# Designing a minibinder against a bacterial Hpt domain

Our target is a bacterial Hpt domain-containing protein.

Target sequence: MAYDPGTLEAALSAAVGSDLALIAELRRAFMESAERQLDLLSRARCDANWTMAALKLKGLCASFGVNSVMDLADEALESAPGDPVILRRIRDAIALVEGETRD

Starting binder: MEKEIKKLRILVKFLKALIKAGPYSKKTRKSIIRIIKKGIKAAKKLKKKANSKKDKKKLKSIKKQLKSLLKQIT

Every structure and outcome we discuss is computed rather than measured.

## Variant 1

We begin with three binder mutations: K to G at position 27, R to T at 34 and I to W at 35. The modelled interface deteriorates sharply. Position 34 loses its salt bridge to target E25, and the tryptophan, although it hydrogen-bonds to E25, gives up isoleucine's contact with target L26. Either loss could matter. We carry forward only improvements, so the starting design remains the running best.

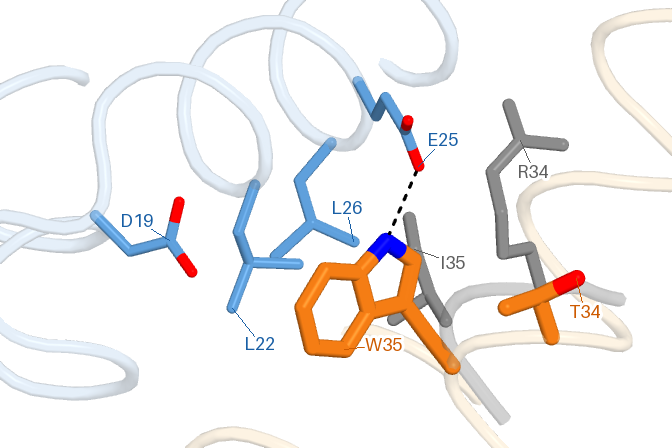
I to W at 35 and R to T at 34, with old side chains gray, new ones orange, and target D19, L22, E25 and L26 blue. Dashes in these pictures mark polar contacts in a single prediction; the discussion ignores those that don't recur across predictions.

## Variant 2

With L to F at position 11, S to H at 25 and T to R at 28, the modelled interaction gets much weaker. The original serine and threonine both hydrogen-bond to target E32. The arginine offers a salt bridge there, but the histidine makes no lasting contact, and the binder's loop loses its packing against target R36.

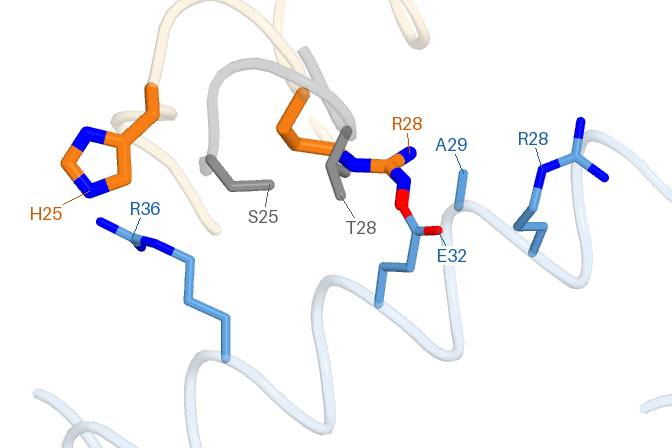
T to R at 28 and S to H at 25 near target E32 and R36, with the old binder superimposed on the new pose.

## Variant 3

Next come A to I at position 21, I to V at 32 and R to P at 34, and the modelled interface deteriorates. The new isoleucine reaches target K56 and L60, but the bridge to target E25 disappears, as does packing by binder P23 and Y24. Proline may also strain the second helix.

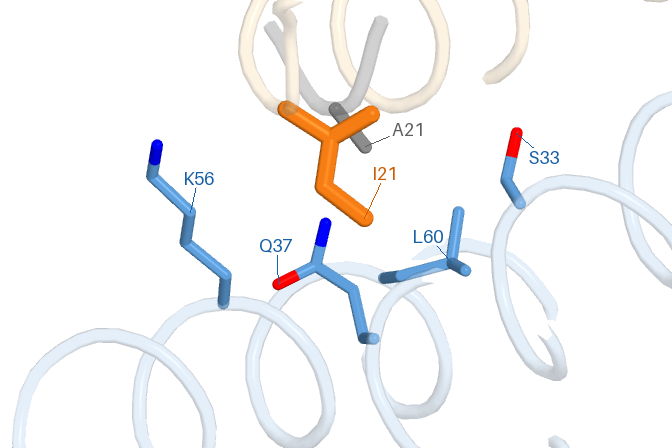
A to I at 21, among target S33, Q37, K56 and L60.

## Variant 4

Changing F to Y at position 14 and K to T at 27 leaves the modelled interface about the same. Tyrosine keeps most of the ring's packing and hydrogen-bonds to the backbone of target A11. Threonine removes a positive charge near target R28, along with the contact there.

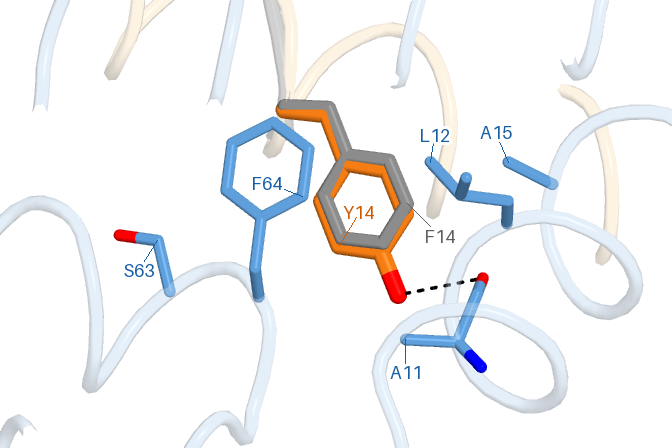
F to Y at 14, beside target A11, L12, A15, S63 and F64.

## Variant 5

Now take K to E at position 13, R to E at 34 and K to Q at 38. The modelled interaction gets weaker. Position 13 only grazes target S63, and position 34 loses its bridge to target E25, as we would expect when both are acidic.

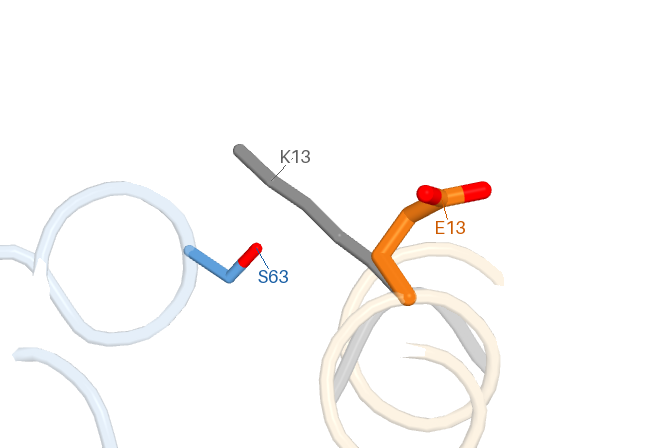
K to E at 13, next to target S63.

## Variant 6

Here we have L to F at position 11, Y to K at 24 and K to V at 38, with little change in the modelled interaction. Position 11 trades target L26 for V16. The binder's loop loses packing, while its first helix gains contacts with target F30, L60 and F64, perhaps in compensation.

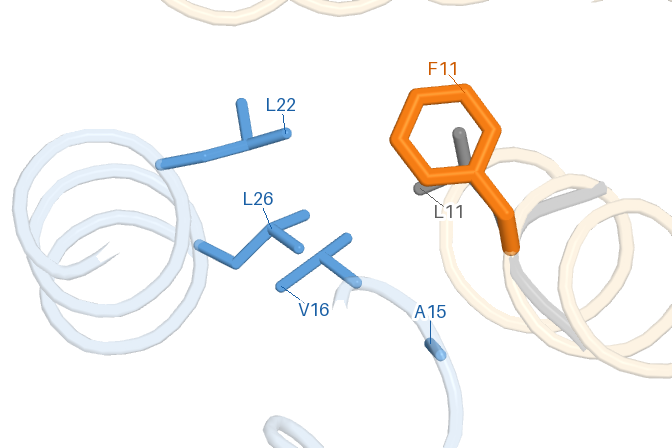
L to F at 11, near target A15, V16, L22 and L26.

## Variant 7

After S to Y at position 25 and I to Y at 35, the modelled interface deteriorates badly. Position 25 keeps its backbone hydrogen bond to target E32 but loses the side-chain one. At 35, tyrosine behaves like tryptophan, bonding to target E25 and leaving L26, which suggests that isoleucine fits this hydrophobic patch better.

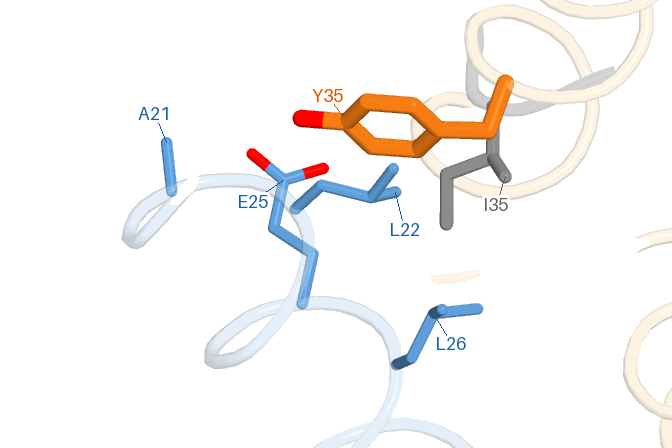
I to Y at 35, beside target L22, E25 and L26.

## Variant 8

Consider F to L at position 14 with T to Q at 28: the modelled interface holds roughly steady. The smaller leucine keeps target S63 and F64 but lets go of A11, L12 and A15. Glutamine shifts hydrogen bonding from target R28 and E32 to S33 and the A29 backbone.

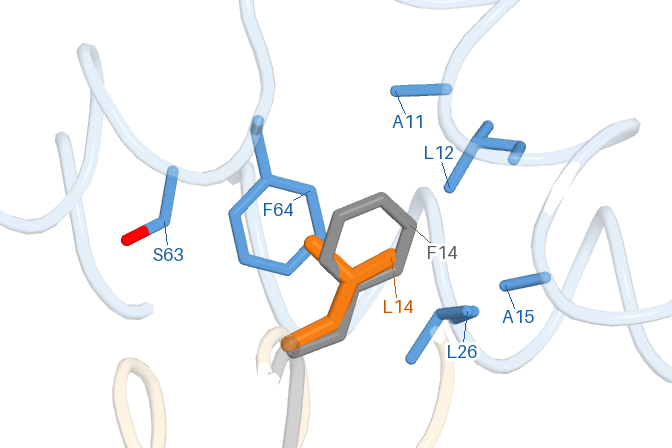
F to L at 14, among target A11, L12, A15, S63 and F64.

## Variant 9

Mutating K to F at position 7, Y to F at 24 and S to Y at 31 makes the modelled interaction far weaker. Position 7 moves from target A15 to A11 and A14, position 24 loses target E32, and position 31 still rests against target E25. These modest shifts don't explain so large a drop.

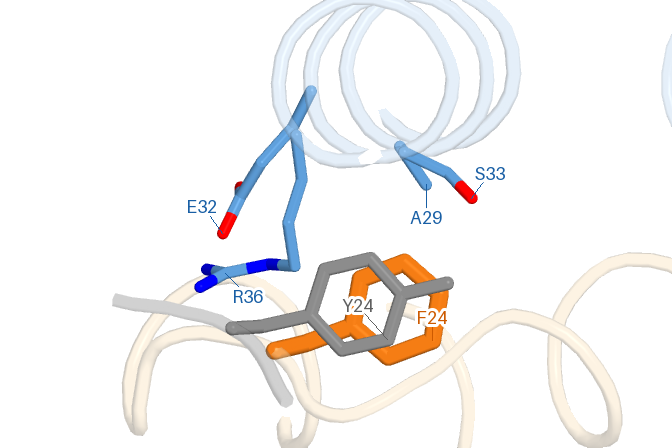
Y to F at 24, near target A29, E32, S33 and R36.

## Variant 10

With L to Y at position 18, P to R at 23 and K to R at 38, the modelled interface deteriorates. The tyrosine hydrogen-bonds to the backbone of target L26, and binder R38 pairs with target D19. But binder R23 sits near the positive target R36, and repulsion may outweigh those gains.

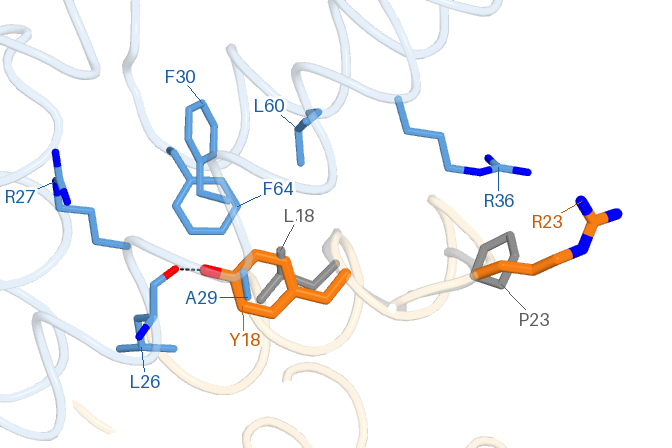
L to Y at 18 and P to R at 23, with target L26, F30, R36 and F64.

## Variant 11

We turn to F to Q at position 14 and T to H at 28, which leave the modelled interaction essentially unchanged. Glutamine sheds much of the ring's packing, but keeps target F64 and bonds to the A11 backbone. Histidine hydrogen-bonds to target S33 and the A29 backbone.

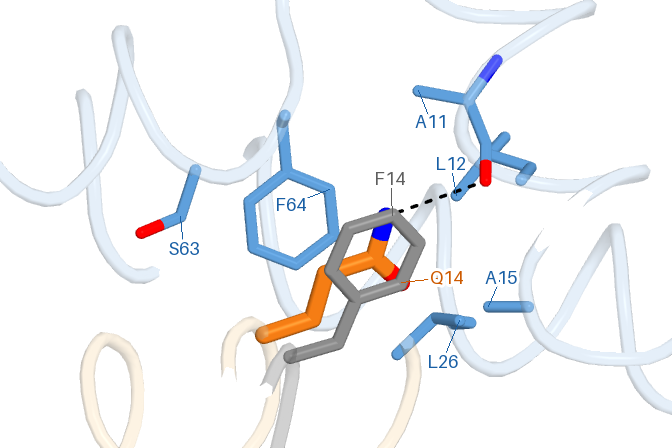
F to Q at 14, beside target A11, A15, S63 and F64.

## Variant 12

Pair F to Y at position 14 with K to A at 38, and the modelled interface is much as before. Tyrosine again bonds to the backbone of target A11. The alanine touches target L22 while binder I35 loses that contact, possibly an even trade.

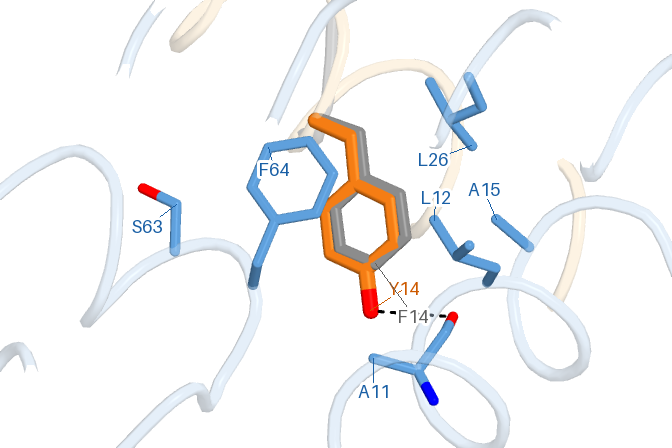
F to Y at 14, among target A11, A15, L26, S63 and F64.

## Variant 13

This variant combines K to L at position 7, F to P at 14 and A to I at 21. The modelled interaction gets much weaker. Proline retains only target F64, and binder I10 slips off target A14 and A15. Since other replacements at 14 are tolerated, a distorted first helix is a plausible cause.

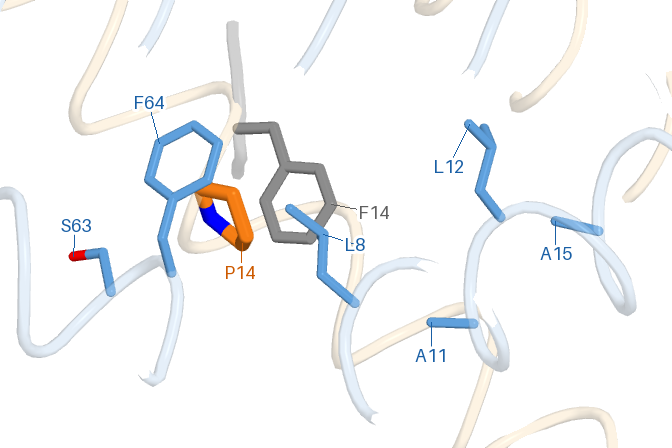
F to P at 14, near target A11, L12, A15, S63 and F64.

## Variant 14

Following I to V at position 10, T to W at 28 and I to R at 32, the modelled interface deteriorates. Valine loses target A14, while arginine still meets target A29. The bulky tryptophan merely brushes the surface, and threonine's hydrogen bonds to target R28 and E32 are gone.

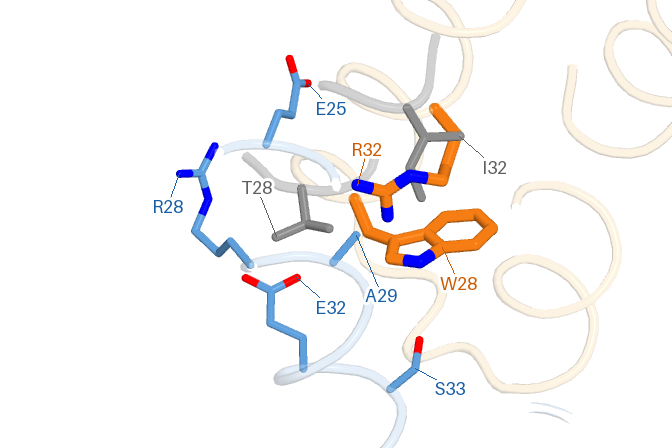
T to W at 28 and I to R at 32, with target R28, A29, E32 and S33.

## Variant 15

Next are L to E at position 11, R to Q at 34 and K to R at 38, and the modelled interface deteriorates severely. Glutamate touches target V16 instead of L26, putting charge against a hydrophobic surface. Binder R38 takes over the bridge to target E25 without rescuing the design, so the starting sequence is still the running best.

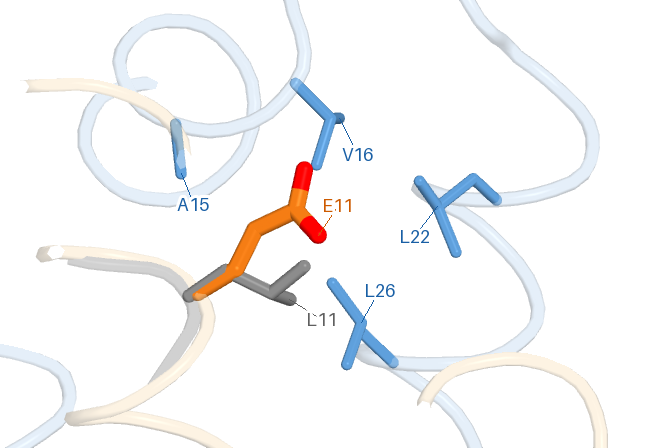
L to E at 11, beside target A15, V16, L22 and L26.

## Variant 16

Now take A to L at position 21, T to H at 28 and S to R at 31. The modelled interface improves, making this the running best. Leucine exchanges alanine's backbone hydrogen bonds for packing against target Q37, K56 and L60. Histidine again bonds to target A29 and S33. The long arginine forms salt bridges with target E25 and E32, which may outweigh its closeness to target R28. We carry all three forward, though we cannot credit any one alone.

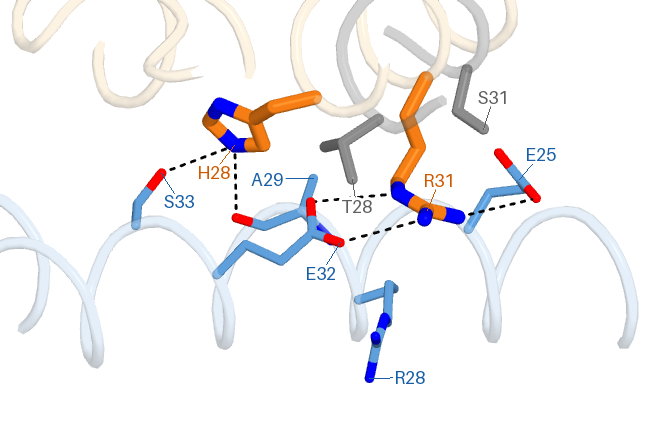
S to R at 31 and T to H at 28, with target E25, R28, A29, E32 and S33.

## Variant 17

Adding K to Q at position 7 and I to L at 32 makes the modelled interaction stronger, and we keep both. Lysine's contact with target G17 gives way to glancing contacts around S13 to G17. Leucine, like the isoleucine it replaces, hardly reaches target A29. The contacts don't explain this gain.

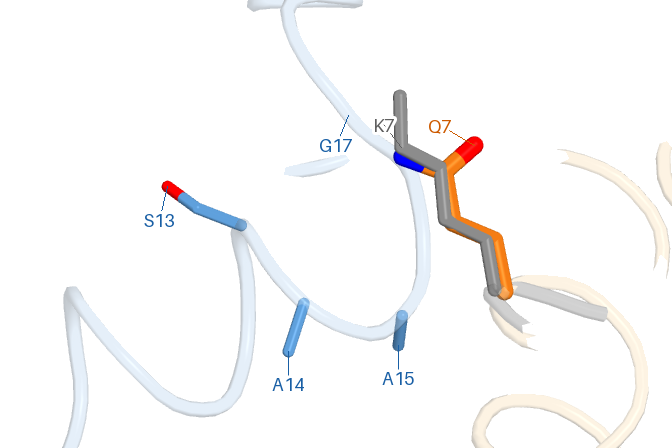
K to Q at 7, near target S13, A14, A15 and G17.

## What this target wants from a binder

Variant 17 is our best design overall, with a confidently predicted interface. It differs from the start in carrying Q7, L21, H28, R31 and L32.

Final binder: MEKEIKQLRILVKFLKALIKLGPYSKKHRKRLIRIIKKGIKAAKKLKKKANSKKDKKKLKSIKKQLKSLLKQIT

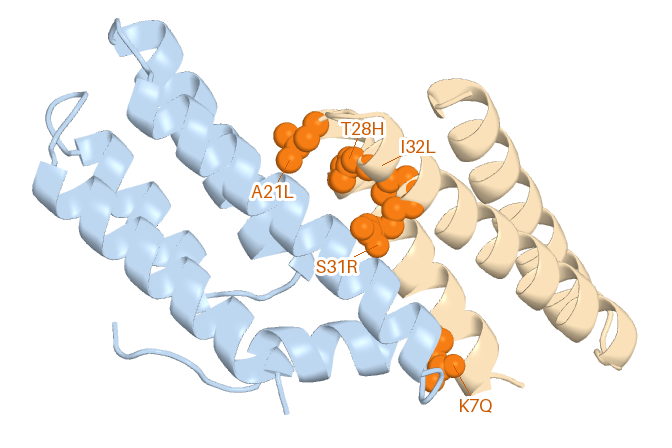
The final complex, with the target pale blue, the binder pale orange and side chains changed from the start as orange spheres.

The predictions favor a largely hydrophobic first helix, with binder I10, L11, F14, L18 and L21 covering target A15, L26, F64 and L60. Position 14 is forgiving, accepting tyrosine, leucine or glutamine in the combinations tried.

On the second helix, they favor arginines at 31 and 34 facing the target's acidic E25 and E32, a polar residue such as histidine at 28, and isoleucine at 35 against target L22 and L26. In the loop, they favor keeping serine at 25.

Because mutations always come in groups here, the cautions are inferences. The predictions lean against losing binder R34, large aromatics at 31 or 35, tryptophan at 28, an acid at 11, positive charge at 23 beside target R36, and proline within either helix.